Engineer: One serine stands out in this site, the one that bears the phosphopantetheine arm in the carrier domain of tyrocidine synthase 2 from Brevibacillus parabrevis. That domain is the target: APTTELEQKLVAIWEQILGVSPIGIQDHFFTLGGHSLKAIQLISRIQKECQADVPLRVLFEQPTIQALAAYVEGGE

The starting binder is an antibody Fv: VH: EVQLVQSGAEVKKPGSSVKVSCKASGGSFRDYAISWVRQAPGQGLEWMGVILPIFGTTNYAQKFQGRVTITADESTSTAYMELSSLRSEDTAVYYCARGTENGFALLYWGQGTLVTVSS VL: NFMLTQPHSVSESPGKTVTISCTRSSGNIGSLNVQWYQQRPGSAPTTVIYEDNTRPSGVPDRFSGSIDSSSNSASLTISGLKTEDEADYYCQSFDFSVNYMVFGGGTKLTVL

The two are predicted to dock like this:
């Protein structure tokens, strides 16, 4: 379950992009039907809505809301 | 320093194919999205497709689906765009372009490759 | 699936300010980032603005971008016009429902 404001925002973004609900913070983006264009869409929306930069490599290596939230909050 | 260097101009006959290369330098090739954009004489910019080497995946504009193939060779840091079943309307300058590691604006452009399709 | 509409041409005198508009036909212009590209004749495009109003290194601060939600448009503003600013200018945004990148039709800027 999402425990931070950022995790809650990311759940909403993922649900809209993937068309799947509910989404857990340890669910895998690519297992839920994420693919290349949706990955670009996700990173673009995070930049616009959360004012945070997420490299493609970070999404590829750690494709969960929990990991992305930790990356954004840690500034890395 | 990011540079995108494309292969030279080509003259092709209708019905043939063309394959344009785009060698990237400066940075880790696999970390960036690379797009192909074309421009017919006197016309605007038209997006053709994108490759994400780290995912090994591509997406193409609907107009080019079935005629375009975009590939990448990470060992040579080179992306390729192949357009088949060429018509005279495909005469254009073809550009590769890429963003940064976390952005998809086309910040870096190749010099362009003129492809002329004539009988 | 939206279009970005730009005026076909604009002109203005050296030293003055010009604004080039980019109107989105449907949806919200502010929902995703807008970029602006400059293309001189015979040359590849170069980026003058990305992420709505960010200048790449080497782009003079007389280039700026803005978003106007009420008119559903983006604008490129060039102050202190110089003759070297004469070029074609394209706006660009994203539409993930169809073709990923959407370009405006381009605006020819004449400095006279």
């Amino acid at each position: 379950a999402p425990t931070t404001e950022l995790e809650q925002k990311l759940v909403a973004i993922w649900e809209q992009i993937l068309g799947v609900s509910p989404i857990g913070i340890q669910d895998h983006f690519f297992t839920l039907g994420g693919h290349s264009l949706k990955a670009i869409q996700l990173i673009s929306r995070i930049q616009k809505e959360c004012q945070a930069d997420v490299p493609l490599r970070v999404l590829f290596e750690q494709p969960t809301i929990q990991a992305l939230a930790a990356y954004v909050e840690g500034g890395e | 320093e990011v540079q995108l260097v494309q292969s030279g101009a080509e003259v092709k006959k209708p019905g043939s194919s063309v394959k344009v290369s785009c060698k990237a330098s400066g940075g880790s090739f696999r970390d960036y999205a690379i797009s192909w954009v074309r421009q017919a004489p006197g016309q605007g910019l038209e997006w053709m497709g994108v490759i994400l080497p780290i995912f090994g995946t591509t997406n193409y504009a609907q107009k080019f689906q079935g005629r375009v193939t975009i590939t990448a060779d990470e060992s040579t840091s080179t992306a390729y765009m192949e357009l088949s079943s060429l018509r005279s309307e495909d005469t254009a300058v073809y550009y590769c372009a890429r963003g940064t590691e976390n952005g998809f604006a086309l910040l870096y452009w190749g010099q362009g490759t003129l492809v002329t399709v004539s009988s | 699936n939206f279009m970005l509409t730009q005026p076909h041409s604009v002109s203005e005198s050296p030293g003055k300010t010009v604004t080039i508009s980019c109107t989105r036909s449907s949806g919200n212009i502010g929902s995703l980032n807008v970029q602006w590209y400059q293309q001189r004749p015979g040359s590849a495009p170069t980026t003058v603005i990305y992420e709505d109003n960010t200048r790449p290194s080497g782009v003079p601060d007389r280039f700026s971008g803005s978003i106007d939600s009420s008119s559903n448009s983006a604008s490129l503003t060039i102050s202190g016009l110089k003759t070297e600013d004469e070029a074609d200018y394209y706006c660009q945004s994203f539409d993930f429902s169809v073709n990923y990148m959407v370009f405006g039709g381009g605006t020819k800027l004449t400095v006279l």

Analyst: That is target Ser36, numbering sequentially along each chain rather than by an antibody scheme. The heavy-chain CDR-H2 loop covers it and nearby hydrophobic residues, while the light chain meets target Gln47 and Lys48. All structures and binding effects here are model predictions, and experiments might show otherwise.

Engineer: With heavy-chain Thr57 to Ser, plus light-chain Leu32 to Asn and Thr54 to Lys, does the binder become less sticky?

Analyst: No, it is predicted to be slightly stickier, and becomes the parent sequence. Heavy-chain Ser57 keeps the hydrogen bond to target Ser36 without threonine's packing. Light-chain residue 32 trades packing against target Ser44 for a brush with Lys48, and light-chain Lys54 brings a positive charge near target Asp53. No single mutation can take the credit.

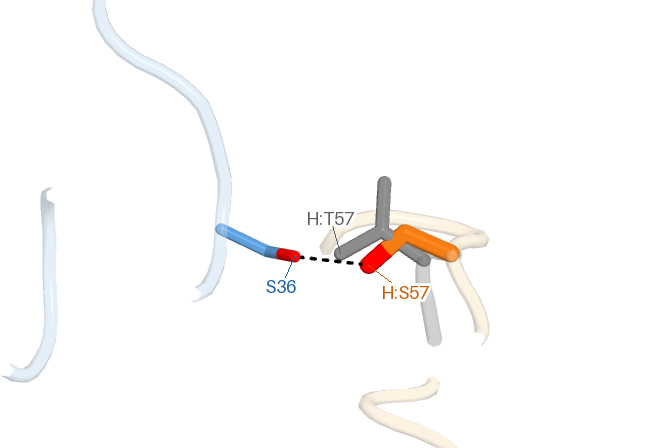
Heavy-chain Thr57 to Ser beside target Ser36, with the old side chain gray, the new one orange and the target blue. In every panel, a dashed line is a polar contact in that particular model; the discussion ignores those that don't recur across predictions.

Engineer: Can I order heavy-chain Glu101 to Ile without worrying about losing binding?

Analyst: Yes, predicted binding holds steady, and the parent sequence stays. Either CDR-H3 residue rests against target Pro55 and makes a backbone-to-backbone hydrogen bond with Leu56, which may be why the side chain matters little.

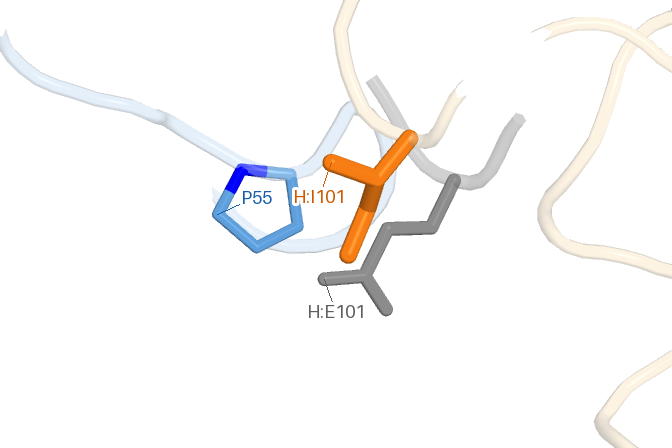
Heavy-chain Glu101 to Ile beside target Pro55.

Engineer: Do heavy-chain Leu52 to Ile and Phe55 to Leu, with light-chain Asn99 to Leu, improve complementarity?

Analyst: No, modelled binding worsens, so the candidate is dropped. Heavy-chain Phe55 spans target Phe30, Ser36, Ala39, Leu56 and Phe60, whereas leucine reaches only Phe30 and Ser36. Losing a broad ring over that hydrophobic patch is a plausible cause, though not an isolated one. Heavy-chain Ile52 still meets target Ile40, and light-chain Leu99 still meets target Leu37.

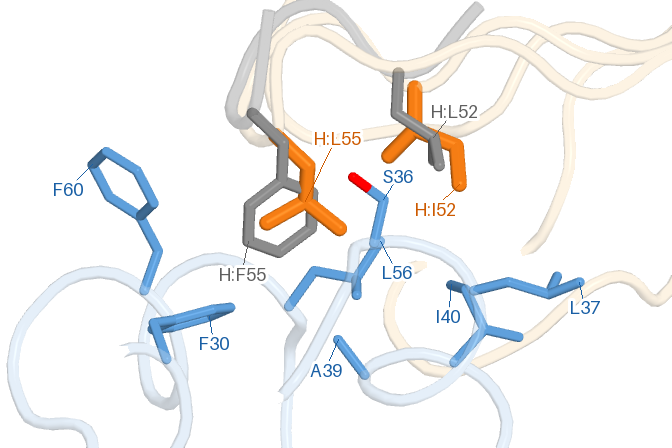
Heavy-chain Phe55 to Leu and Leu52 to Ile among target Phe30, Ser36, Ile40, Leu56 and Phe60.

Engineer: Tell me what heavy-chain Gly103 to Val, with light-chain Asn32 to Asp and Phe96 to Val, does to affinity.

Analyst: It lowers predicted affinity relative to the parent sequence. In CDR-L3, Phe96 lies against target Ile40 and Gln41, while valine offers just a backbone hydrogen bond to Gln41. Heavy-chain Val103 gains contact with target Leu56, and light-chain Asp32 still only grazes target Lys48. The lost aromatic packing may outweigh those additions.

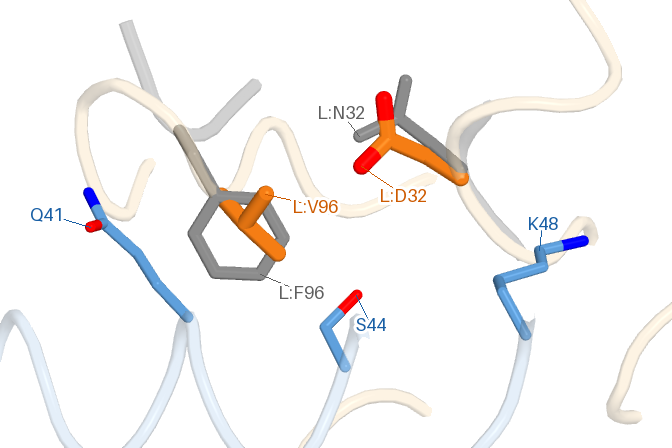
Light-chain Phe96 to Val and Asn32 to Asp near target Gln41, Ser44 and Lys48, with the old binder overlaid on the new pose.

Engineer: For light-chain Phe94 to Trp, which way does binding move, if at all?

Analyst: Downward: computed binding deteriorates, so Phe94 stays. It has no consistent target contact in the parent sequence, and tryptophan only skims target Leu37. Meanwhile, heavy-chain Phe55 loses target Leu56, and light-chain Glu51 loses its hydrogen bond to target Gln47. The larger ring may unsettle its neighbours.

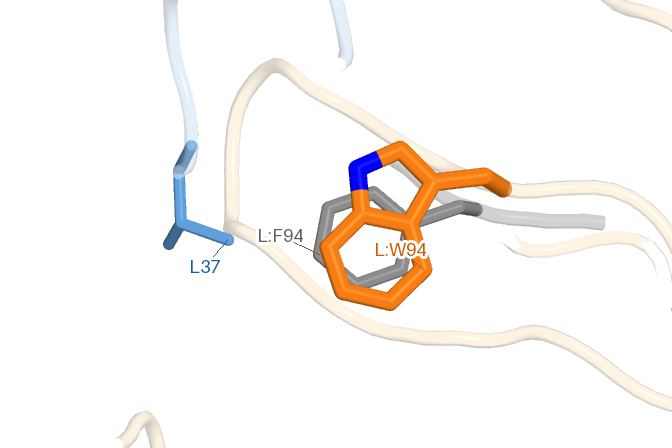
Light-chain Phe94 to Trp beside target Leu37.

Engineer: Should heavy-chain Leu52 to Ile alone be considered a gain-of-binding mutation?

Analyst: Yes, a slight predicted gain, and it joins the parent sequence. Leucine touches target Ser36 and Ile40, isoleucine only Ile40, so the contacts don't explain the improvement. It does suggest that the earlier loss with Ile52 involves the accompanying mutations.

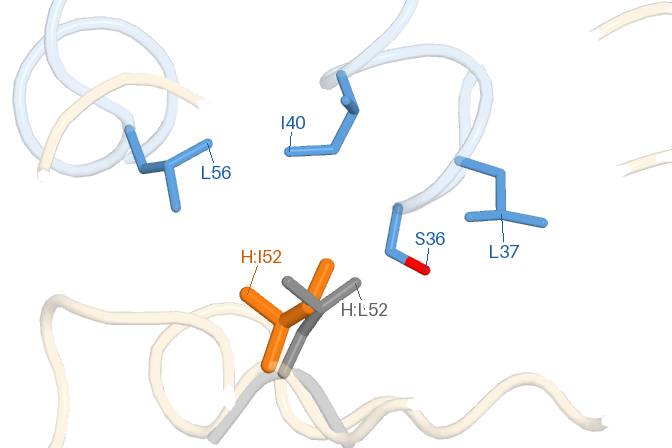
Heavy-chain Leu52 to Ile among target Ser36, Leu37, Ile40 and Leu56.

Engineer: Does heavy-chain Asp31 to Arg make the binder less sticky?

Analyst: No, it is modelled as about equally sticky, and Asp31 stays. This CDR-H1 residue still leans on target Arg57, but their salt bridge becomes a pairing of like charges. Apparently that bridge contributes little.

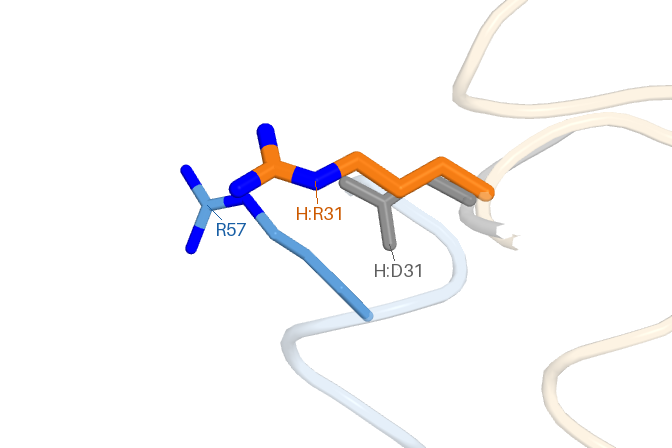
Heavy-chain Asp31 to Arg beside target Arg57.

Engineer: Can I safely order light-chain Ser31 to Tyr, Asn33 to Tyr and Glu51 to Gln?

Analyst: No, binding is expected to drop, so the parent sequence stands. Light-chain Asn33 hydrogen-bonds to target Gln47 and Lys48, whereas tyrosine simply lies against them and Ser44. Light-chain Gln51 keeps the bond to target Gln47, and Tyr31 remains peripheral. This polar stretch of helix may prefer hydrogen bonds to bulk, although heavy-chain Ser57 also loses its bond to target Ser36.

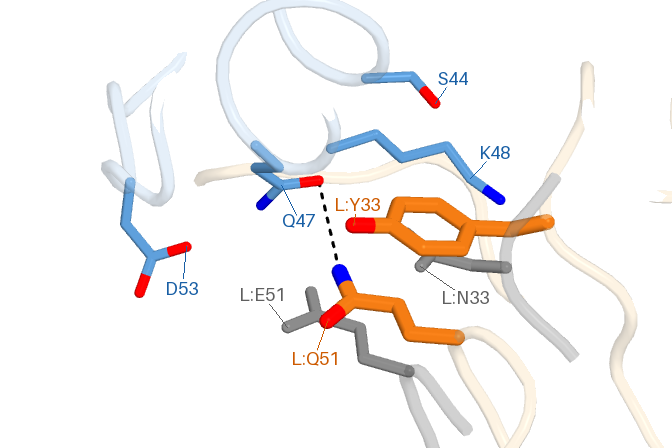
Light-chain Asn33 to Tyr and Glu51 to Gln near target Ser44, Gln47, Lys48 and Asp53.

Engineer: Does heavy-chain Asn102 to Leu improve complementarity?

Analyst: No, predicted binding is essentially unchanged, and Asn102 stays. Its hydrogen bond to target Asp53 gives way to packing against Ile43 and the loop of Asp53, Val54 and Pro55. The exchange seems roughly even.

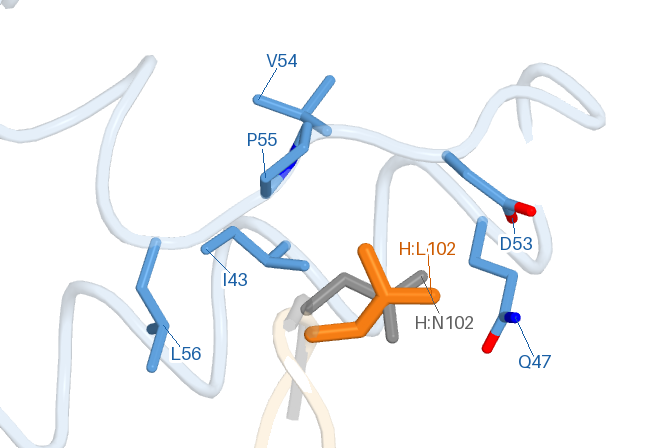
Heavy-chain Asn102 to Leu among target Ile43, Asp53, Val54 and Pro55.

Engineer: What does heavy-chain Arg30 to Lys do to affinity?

Analyst: It leaves computed affinity about the same and isn't adopted. Arginine puts a positive charge near target Arg57, while lysine, also positive, hardly reaches it. This position probably matters little.

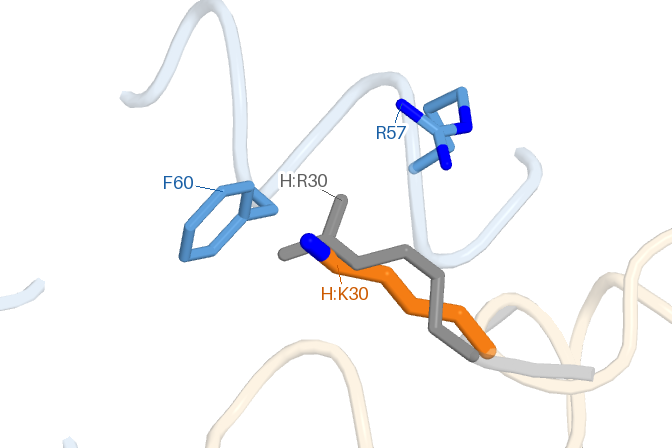
Heavy-chain Arg30 to Lys near target Arg57 and Phe60.

Engineer: For heavy-chain Ile52 to His, with light-chain Phe96 to Gln and Asn99 to Leu, what is the direction of any change?

Analyst: Sharply downward in predicted binding, so none is kept. The pose shifts, with heavy-chain His52 against target Ile40 and Leu56. Light-chain Gln96 hydrogen-bonds to target Ser44 but gives up Ile40 and Gln41, while light-chain Leu99 touches target Leu37 and Gln41. More polar side chains probably suit this hydrophobic surface poorly, but the effects can't be separated.

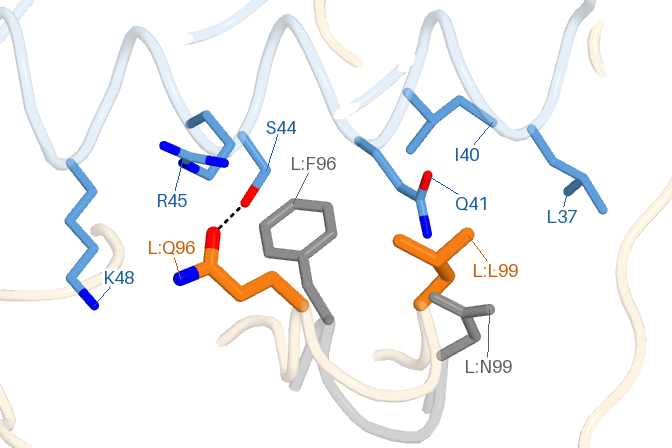
Light-chain Phe96 to Gln and Asn99 to Leu near target Leu37, Ile40, Gln41 and Ser44, with the old binder overlaid on the new pose.

Engineer: Is heavy-chain Arg30 to Trp and Asn59 to Leu, with light-chain Phe96 to Asn, a gain-of-binding candidate?

Analyst: No, it shows a large predicted loss against the parent sequence. Heavy-chain Trp30 scarcely meets target Arg57. Heavy-chain Leu59 keeps target Leu37, but its side chain cannot hydrogen-bond to Ser36. Light-chain Asn96 retains target Gln41 while losing Ile40 and Ser44. Both the missing bond and the missing ring could contribute.

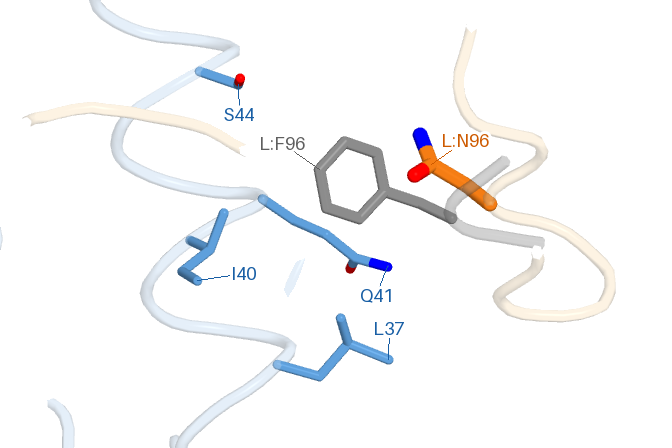
Light-chain Phe96 to Asn among target Leu37, Ile40, Gln41 and Ser44.

Engineer: With heavy-chain Ile52 to Leu, plus light-chain Asn32 to Tyr and Asn99 to Val, is the binder less sticky?

Analyst: Yes, far less in the prediction, and the parent sequence stays. Heavy-chain Leu52 still contacts target Ile40, and light-chain Tyr32 gains a backbone hydrogen bond with target Lys48. Light-chain residue 99 moves from target Leu37 to Ile40, and heavy-chain Asn59 loses target Ser36 and Leu37. Leucine versus isoleucine alone makes only a slight difference, so the light-chain mutations are likely involved.

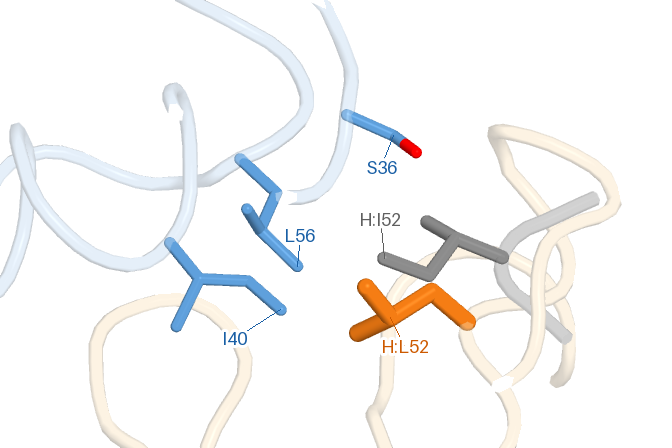
Heavy-chain Ile52 to Leu near target Ser36, Ile40 and Leu56.

Engineer: Can I order heavy-chain Phe104 to Ile without losing binding?

Analyst: Yes, binding is expected to improve, and the mutation is carried forward. This CDR-H3 phenylalanine contacts target Leu37 and Ile40, while isoleucine contacts only Ile40. A smaller, branched hydrophobe may sit more comfortably against the helix, though the contacts alone don't show why.

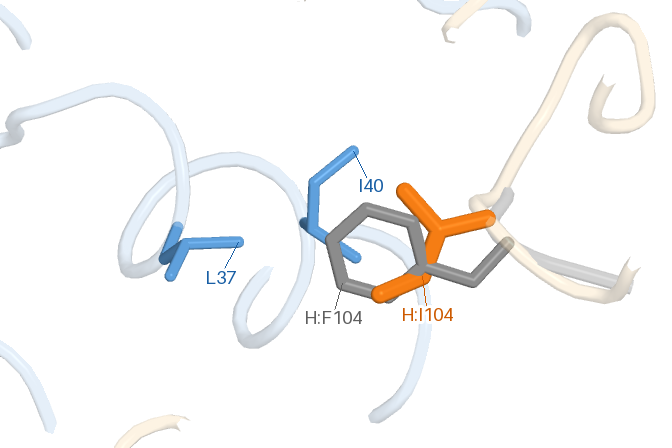
Heavy-chain Phe104 to Ile beside target Leu37 and Ile40.

Engineer: Which candidate ranks best overall?

Analyst: That one, with a confidently modelled interface and predicted binding far better than the start. It carries heavy-chain Ile52, Ser57 and Ile104, and light-chain Asn32 and Lys54: VH: EVQLVQSGAEVKKPGSSVKVSCKASGGSFRDYAISWVRQAPGQGLEWMGVIIPIFGSTNYAQKFQGRVTITADESTSTAYMELSSLRSEDTAVYYCARGTENGIALLYWGQGTLVTVSS VL: NFMLTQPHSVSESPGKTVTISCTRSSGNIGSNNVQWYQQRPGSAPTTVIYEDNKRPSGVPDRFSGSIDSSSNSASLTISGLKTEDEADYYCQSFDFSVNYMVFGGGTKLTVL

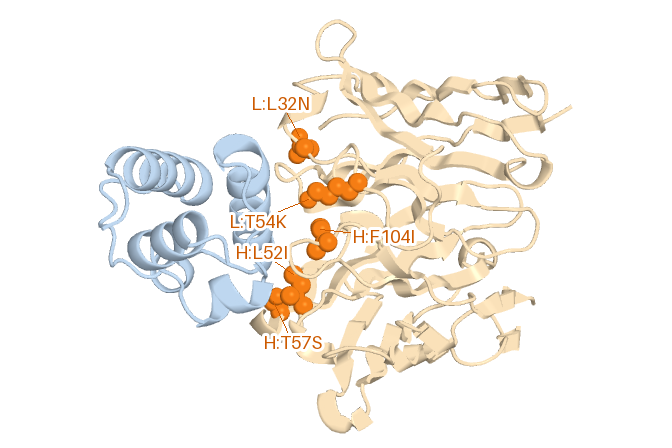
The final complex, with the target pale blue, the binder pale orange and side chains that differ from the start as orange spheres.

Engineer: So what does this target want from a binder?

Analyst: The predictions favor a hydrophobic centre with polar partners around it. Isoleucines at heavy-chain 52 and 104 meet target Ile40, each supported by a single mutation. Heavy-chain Phe55 covers the patch around target Phe30, Leu56 and Phe60, light-chain Phe96 lies along target Ile40, Gln41 and Ser44, and light-chain Asn99 meets target Leu37. Every candidate replacing one of these three fares worse, though always alongside other mutations.

Around them, heavy-chain Ser57 and Asn59 hydrogen-bond to target Ser36, and light-chain Asn33 and Glu51 to target Gln47. Light-chain Asp52 and Lys54 form salt bridges with target Lys48 and Asp53, respectively. Heavy-chain 30, 31, 101 and 102 tolerate the single mutations tried.

On balance, the predictions favor keeping the contacting aromatic rings and small hydrogen-bonding residues, and avoiding tryptophan at light-chain 94 or polar replacements facing target Ile40.